The starting design is a 126-residue nanobody modelled against a colicin immunity protein from Acinetobacter. All structures and binding effects here come from computation, not experiment.

Target sequence: MLRNIDKIVLDKLYFILENEIFDYRIVAKEAYLIRLDMDYLELSEDLQNLIDELIGMDTGEEGEFSLTKDEIIAKINSIENLR

Starting nanobody: QVQLVESGGGLVQPGGSLRLSCAASGFSDPGIIVFNMGWFRQAPGQGLEAVAAIFISSGRIYYADSVKGRFTISRDNSKNTLYLQMNSLRAEDTAVYYCAALVADRGGGGGLQEYWGQGTLVTVSS

Predicted structure:
């Protein structure tokens, strides 16, 4: 179930992904900034899980834990299209 | 203070099994958020290789291709302990194995940090 706050955060994630070059470290940092927002706990569980997963991509030295840009977009679309 | 301590390494014959443990302390401190935990290894004269990881919220698991089907990562939610079950061990699995975690400490004023254990040696030899 998507609320207006969920849609605002999903739009922020799309904006982050519009960069010409996908950089998992930048995506992870931006996801962390979203999590610091007091509204994070009001987000749907699926969106909270995605945010925390994106934060976790910045582990190791070679991006071994990164999702691809396409995988992230697919997860976003799945969350939006559950309705 | 977050600390990670590995145990369970040792000498084992090819085809044998070992179970590594990583005891985490400080994960319950106020303001601590753990995003993932994982295992890395370093063979003598080689670089660091990611072996396996668990993402805490989503439950997503990563395995290196070299260990898929032989190693199983798991954790005990109640004790903040990470495990690596290593089966069908081969000589190329010989390495120091490190436990690592990506952690935020909002109470300490810091951002994201990687915490690492001191390592446990696994030797696979006849």
């Amino acid at each position: 179930m998507l609320r207006n706050i969920d849609k605002i955060v999903l739009d922020k994630l799309y904006f982050i992904l519009e960069n010409e070059i996908f950089d998992y470290r930048i995506v992870a940092k931006e996801a962390y900034l979203i999590r610091l927002d007091m509204d994070y706990l009001e987000l749907s569980e699926d969106l909270q899980n995605l945010i925390d997963e994106l934060i976790g991509m910045d582990t190791g030295e070679e991006g071994e834990f990164s999702l691809t840009k396409d995988e992230i977009i697919a997860k976003i679309n799945s969350i939006e299209n559950l309705r | 203070q977050v600390q990670l301590v590995e145990s369970g390494g040792g000498l084992v014959q090819p085809g044998g099994s070992l179970r590594l443990s990583c005891a985490a302390s400080g994960f319950s401190d106020p303001g601590i958020i753990v995003f993932n935990m994982g295992w890395f290894r370093q063979a003598p004269g080689q670089g660091l290789e990611a072996v396996a990881a668990i993402f805490i919220s989503s439950g997503r698991i990563y395995y290196a291709d070299s260990v898929k089907g032989r190693f199983t990562i798991s954790r005990d939610n109640s004790k903040n302990t990470l495990y690596l079950q290593m089966n069908s061990l081969r000589a190329e699995d010989t390495a120091v194995y490190y436990c690592a975690a990506l952690v935020a400490d909002r109470g300490g004023g810091g951002g994201l940090q990687e915490y690492w254990g001191q390592g446990t040696l696994v030797t696979v030899s006849s």

Numbering is sequential along each chain, not an antibody scheme. The nanobody's CDR2 lies against the target helix bearing N49, D52, E53 and G56, and joins framework residues F40 and A50 around F65 in a target loop. CDR1 reaches target R35, I55 and T59, while CDR3 meets target Y32, L36 and I55. Every mutation is in the nanobody, and each design is compared with the best so far, called the reference.

## Design 1: position 35

F35L changes a CDR1 ring that rests against target R35, D52 and I55. Computed binding falls sharply, and no reliable complex emerges. Leucine is still hydrophobic, but probably lacks the reach and flat face this spot needs.

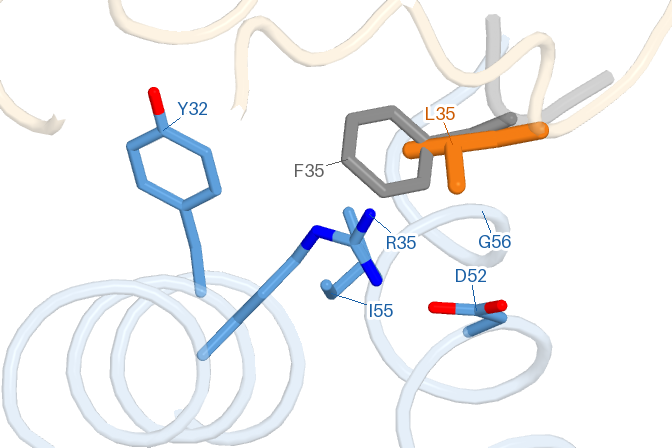
F35L, with the old side chain gray, the new one orange, and target residues including R35, D52 and I55 blue. Dashes in these pictures mark polar contacts in a single prediction; some don't hold up in repeat predictions, and the text doesn't count them.

## Design 2: all three CDRs

This design combines N36W, S58T, R106F and Q113L. N36 hydrogen-bonds to target T59 and the G56 backbone, and S58 grazes target N49 and E53. R106 touches target L36 but sits near the similarly positive R35, while Q113 makes no lasting contact.

The combination outperforms the start in silico and becomes the reference. W36 lies against target G56, T59 and F65. T58 meets target N49 and hydrogen-bonds to E53, F106 covers target Y32, R35 and L36, and L113 stays unengaged. Elsewhere, S57 gains a hydrogen bond to the target N49 backbone, while F35, F40 and A50 lose some packing. More buried surface and less charge repulsion plausibly help, though no single mutation can take the credit.

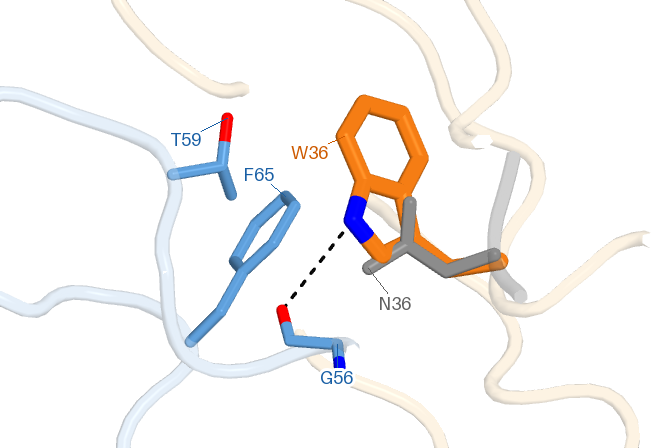
N36W beside target G56, T59 and F65.

## Design 3: position 36

W36Y puts a smaller aromatic where tryptophan meets target G56, T59 and F65. It is predicted to bind far worse, with no dependable pose. Since asparagine allowed a pose here, tyrosine's particular shape may matter more than the lost bulk.

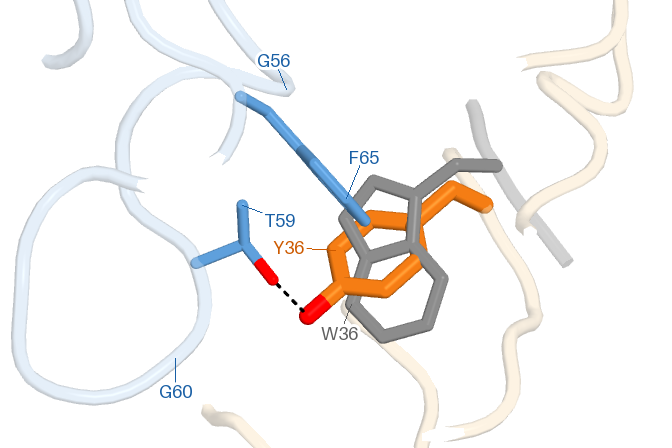
W36Y near target G56, T59, G60 and F65.

## Design 4: position 55

F55N replaces the CDR2 ring lying on target G56 and F65. The design underperforms badly in silico and cannot be placed reliably. Glycine leaves the helix surface open to a flat ring, which a small polar amide probably cannot replace.

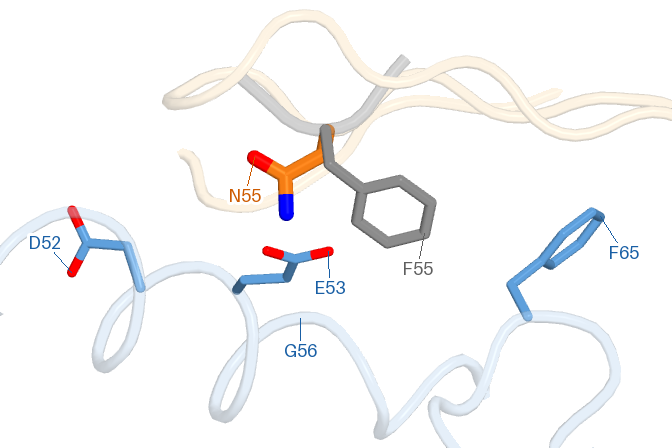
F55N with target D52, E53, G56 and F65.

## Design 5: position 58

T58K swaps out the threonine that touches target N49 and hydrogen-bonds to E53. Computed binding goes down. K58 still meets target N49 but loses E53 despite their opposite charges, suggesting that a well-placed hydroxyl serves better than a long, flexible cation.

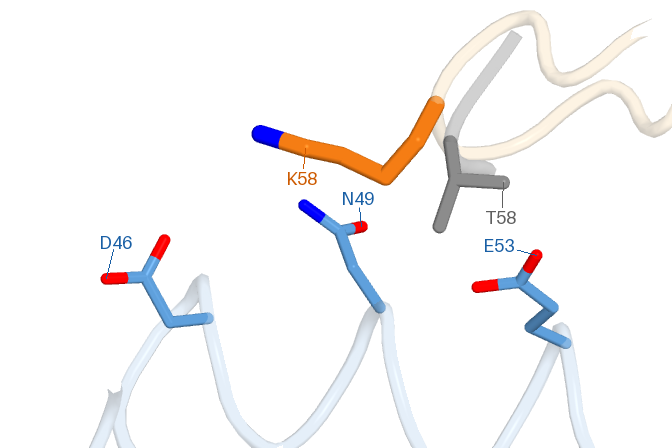
T58K near target D46, N49 and E53.

## Design 6: two charged residues

R60K comes with E114R. R60 forms a salt bridge with target E53, leans on L67 and hydrogen-bonds to the F65 backbone, whereas E114 only brushes target D58 and T59. Predicted binding is far worse, and the pose becomes uncertain. Lysine may be unable to link helix and loop as arginine's broad head does, although the charge reversal at 114 could also contribute.

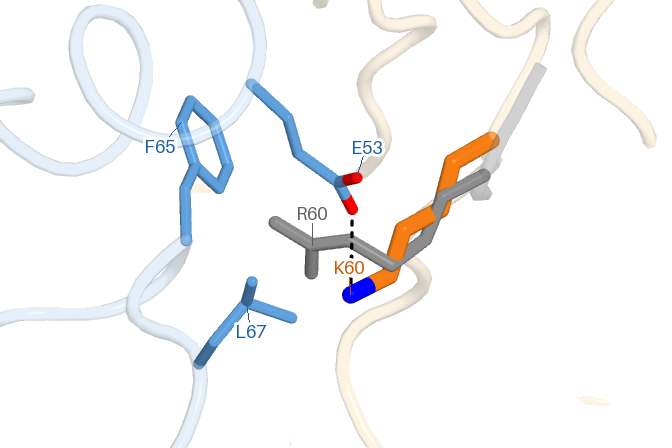
R60K beside target E53, F65 and L67.

## Design 7: CDR2 and CDR3

Here the mutations are T58S, I61L, A104R and F106Y. T58 engages target N49 and E53, I61 has no stable contact, A104 grazes target Y32, and F106 covers target Y32, R35 and L36. Computed binding drops steeply, leaving no trustworthy pose. One possibility is that R104 brings back repulsion near target R35.

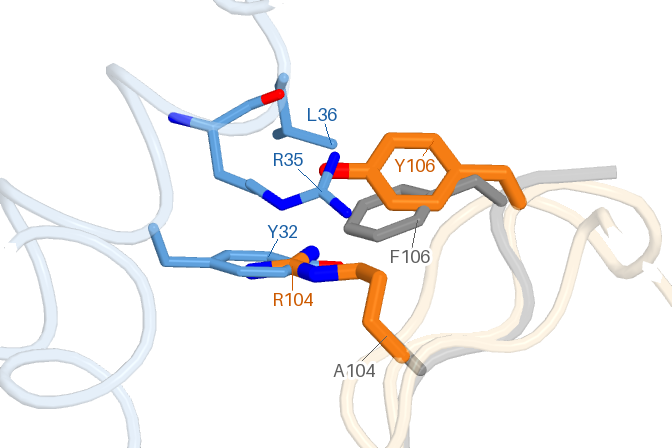
F106Y and A104R laid onto the reference pose, near target Y32, R35 and L36.

## Design 8: similar side chains

F55Y, R60K and Y62W alter neighbors of target F65, and A104G removes a methyl near target Y32. The design falls far below the reference in silico, without a convincing complex. Each swap looks conservative, but together they may disturb a close fit around the target loop.

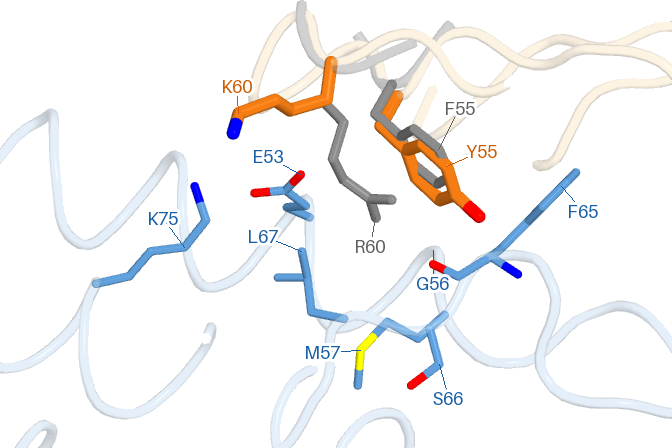
R60K and F55Y laid onto the reference pose, near target E53, G56, F65 and L67.

## Design 9: changes in polarity

I33F and R60Y introduce rings where I33 touches target R35 and R60 pairs with target E53. L102N and L112R replace leucines resting on target I55. The result is predicted to bind much worse and has no settled pose. Losing both the salt bridge and hydrophobic cover is a likely cause.

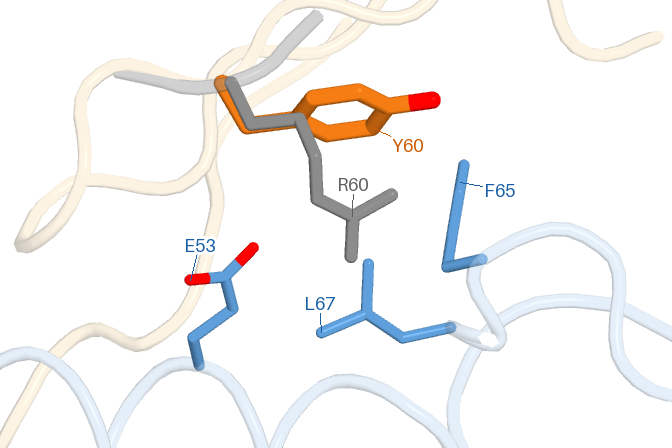
R60Y with target E53, F65 and L67.

## Design 10: two small residues

S57H enlarges a serine hydrogen-bonded to the target N49 backbone, and A104I enlarges an alanine skimming target Y32. Computed binding plunges, and placement is unreliable. Position 57 may sit too close to the helix for a ring, though I104 could also crowd the interface.

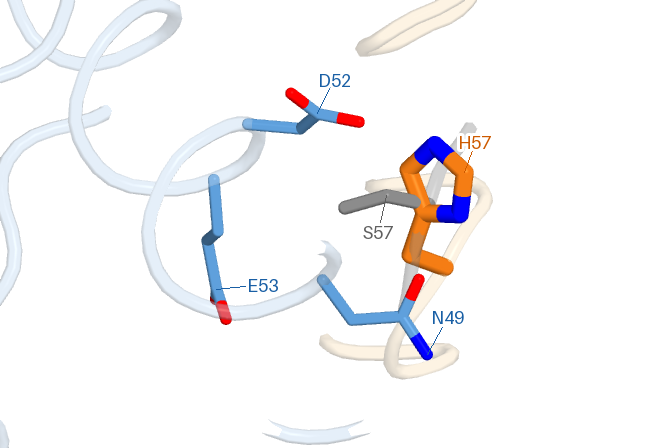
S57H near target N49, D52 and E53.

## Design 11: aromatic substitutions

A53W, S57Y, F106Y and E114Y arrive together. The old residues meet, respectively, target F65, N49, the patch around R35 and, faintly, D58 and T59. This design underperforms heavily in silico, with no credible pose. Large rings at the small positions 53 and 57 could hold the surfaces apart.

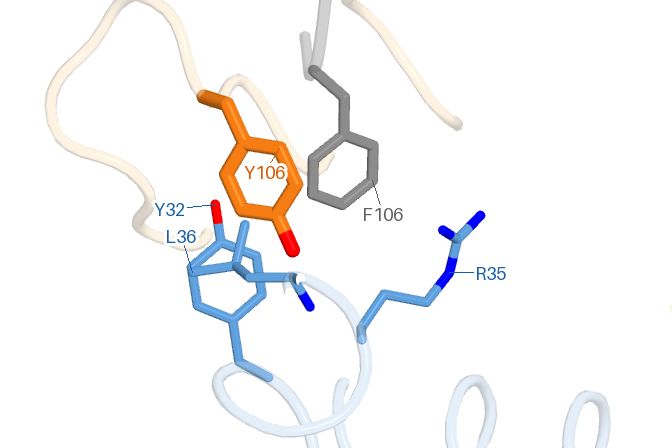
F106Y laid onto the reference pose, beside target Y32, R35 and L36.

## Design 12: positions 33 and 58

I33Y changes a contact with target R35, and T58H changes those with target N49 and E53. Predicted binding is much weaker, and no clear arrangement emerges. Either ring may be too bulky, and threonine's hydroxyl is gone too.

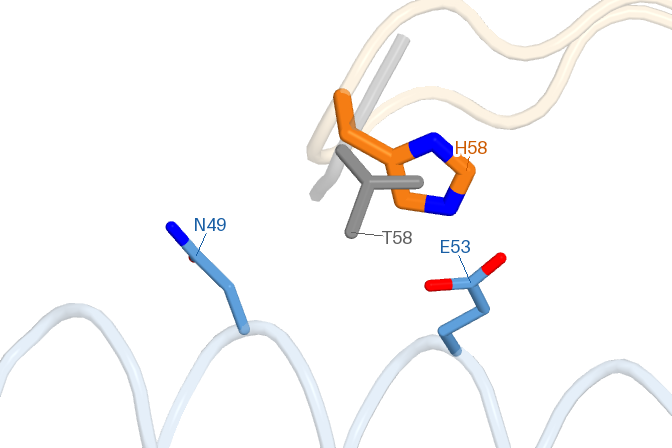
T58H beside target N49 and E53.

## Design 13: CDR1 and CDR2

F35Y, W36S, F55M and R60Y replace residues that together cover the target helix from D52 to G56 and the loop around F65. Computed binding collapses, along with confidence in the pose. Probably too much central packing and polar bonding changes at once.

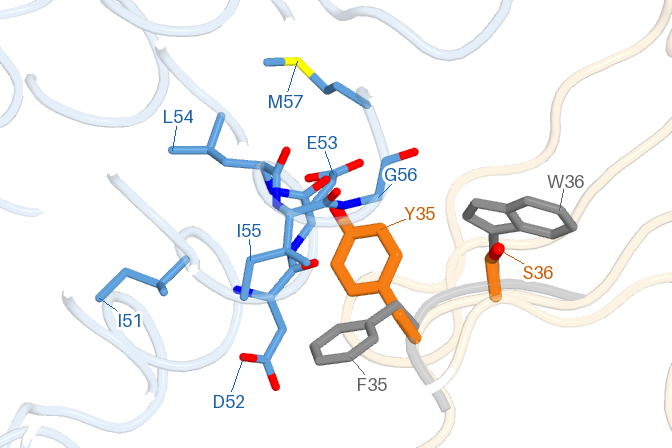
F35Y and W36S laid onto the reference pose, near target D52, I55 and G56.

## Design 14: position 33

I33V trims one carbon from the side chain resting on target R35. It is predicted to bind better and becomes the reference. V33 only brushes target R35 and D52, so the contacts do not explain the gain. A smaller residue may let CDR1 settle more comfortably.

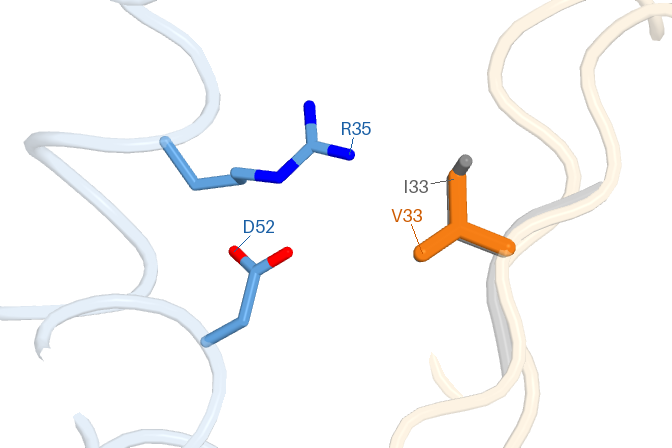
I33V with target R35 and D52.

## Design 15: positions 36 and 57

W36Q removes the ring on target G56 and F65, which now also hydrogen-bonds to T59. S57L replaces a serine bonded to the target backbone at N49 and E53. The pair does far worse in silico and yields no reliable structure. Glutamine offers less packing surface and leucine has no hydroxyl, so either could be responsible.

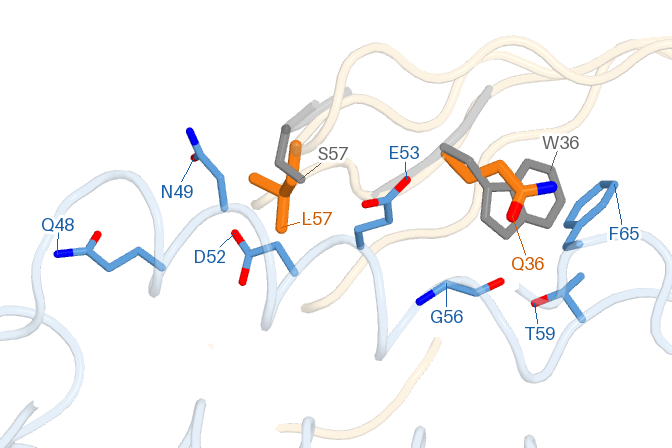
W36Q and S57L laid onto the reference pose, near target N49, E53, G56, T59 and F65.

## Design 16: two glycines

G31N changes a CDR1 glycine with no persistent contact, and G111E a CDR3 glycine grazing target Y32. Computed binding goes up, and both mutations join the reference. Neither new residue adds a firm contact, but the G110 backbone now hydrogen-bonds to target Y32, which F106 no longer covers. Replacing flexible glycines may favor a useful loop shape.

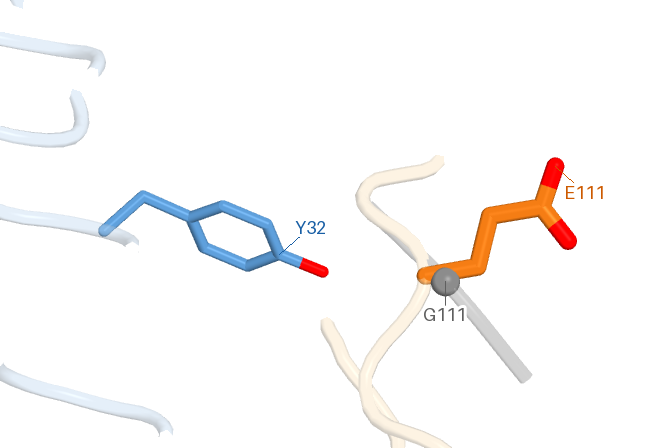
G111E beside target Y32.

## Design 17: across two loops

F55M and R60Q replace partners of target E53 and F65. G109L changes a glycine skimming target Y32 and L36, and L112A shortens a leucine lying on target Y32 and I55. The design is predicted to bind far worse, with its position unresolved. The missing ring, charge and hydrophobic bulk could each matter.

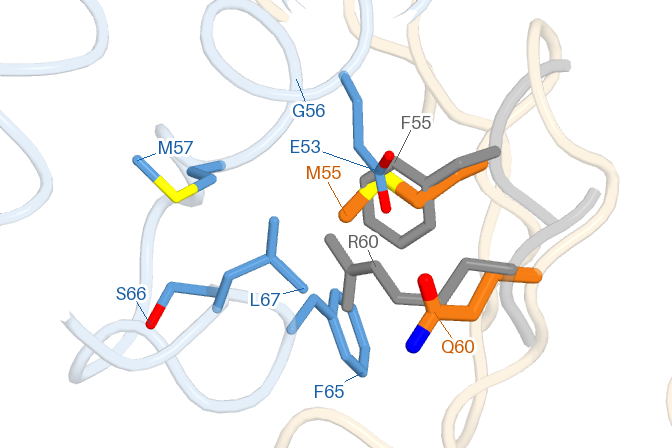
R60Q and F55M near target E53, G56, F65 and L67.

## Design 18: a reversion with other changes

V33I restores isoleucine near target R35, and W36R replaces the ring on target G56, T59 and F65. I61L and G108P alter residues without stable contacts. This design underperforms the reference in silico.

R36 still touches target F65 and hydrogen-bonds to T59 and the G56 and D58 backbones. A50, L102 and F106 gain packing, but G110 loses its bond to target Y32. The added contacts apparently do not offset the lost tryptophan, the return of I33 or a proline-constrained CDR3.

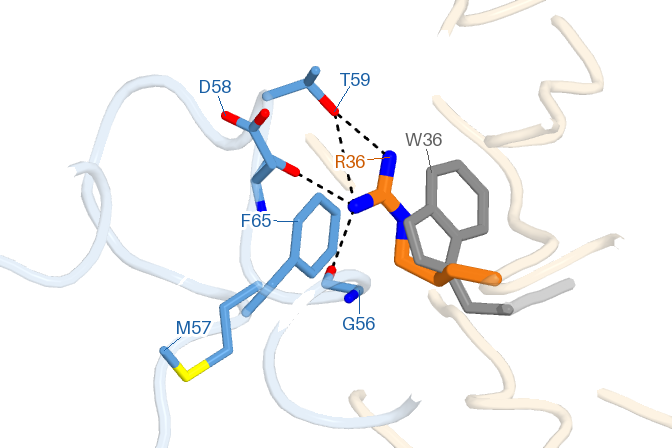
W36R with target G56, D58, T59 and F65.

## Design 19: positions 55 and 112

F55L removes the ring against target E53, G56 and F65, while L112Y adds one where leucine meets target Y32 and I55. Computed binding is far lower, with no secure pose. As with F55N, losing the flat ring is a plausible cause, though Y112 may also fit poorly.

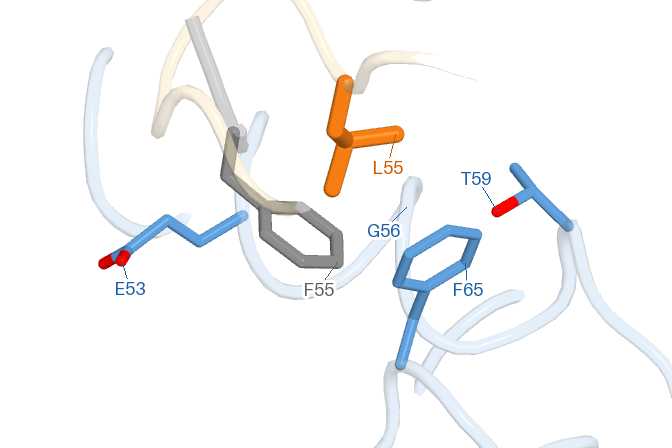
F55L near target E53, G56, T59 and F65.

## What this target wants

The best overall is design 16, predicted to bind far better than the start through a confidently modelled interface. It carries G31N, I33V, N36W, S58T, R106F, G111E and Q113L.

Final sequence: QVQLVESGGGLVQPGGSLRLSCAASGFSDPNIVVFWMGWFRQAPGQGLEAVAAIFISTGRIYYADSVKGRFTISRDNSKNTLYLQMNSLRAEDTAVYYCAALVADFGGGGELLEYWGQGTLVTVSS

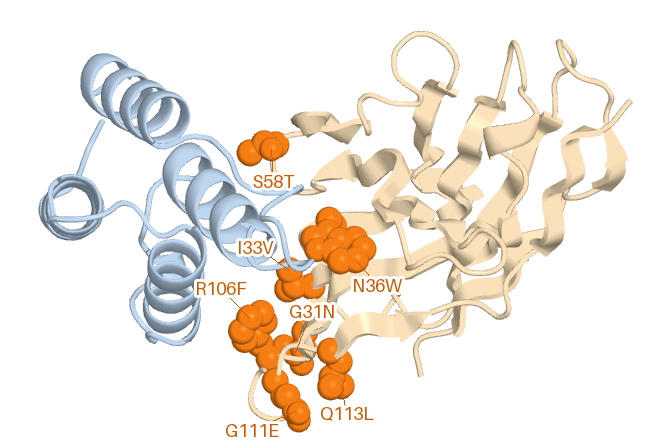
The final complex, with the target pale blue, the nanobody pale orange and side chains that differ from the start as orange spheres.

The predictions favor an aromatic center: nanobody F35 on target D52 and I55, and nanobody W36 and F55 over target G56 and F65. Single mutations support all three. Nanobody F40, A50, A53 and Y62 complete the enclosure of target F65.

Beside that center, they favor precisely placed polar groups, with small S57 and T58 along target N49 and E53, and R60 linking target E53 to the F65 backbone. In CDR3, the preferred arrangement has uncharged F106 on target R35 and L36, hydrophobic L112 on target Y32 and I55, and the G110 backbone bonded to target Y32. Apart from T58, these preferences rest on contacts and combined mutations, so they are less certain.

The computed results argue against replacing the central rings or R60, even with similar residues, against adding bulk at nanobody positions 33, 53, 57 and 58, and, more tentatively, against positive charge near target R35.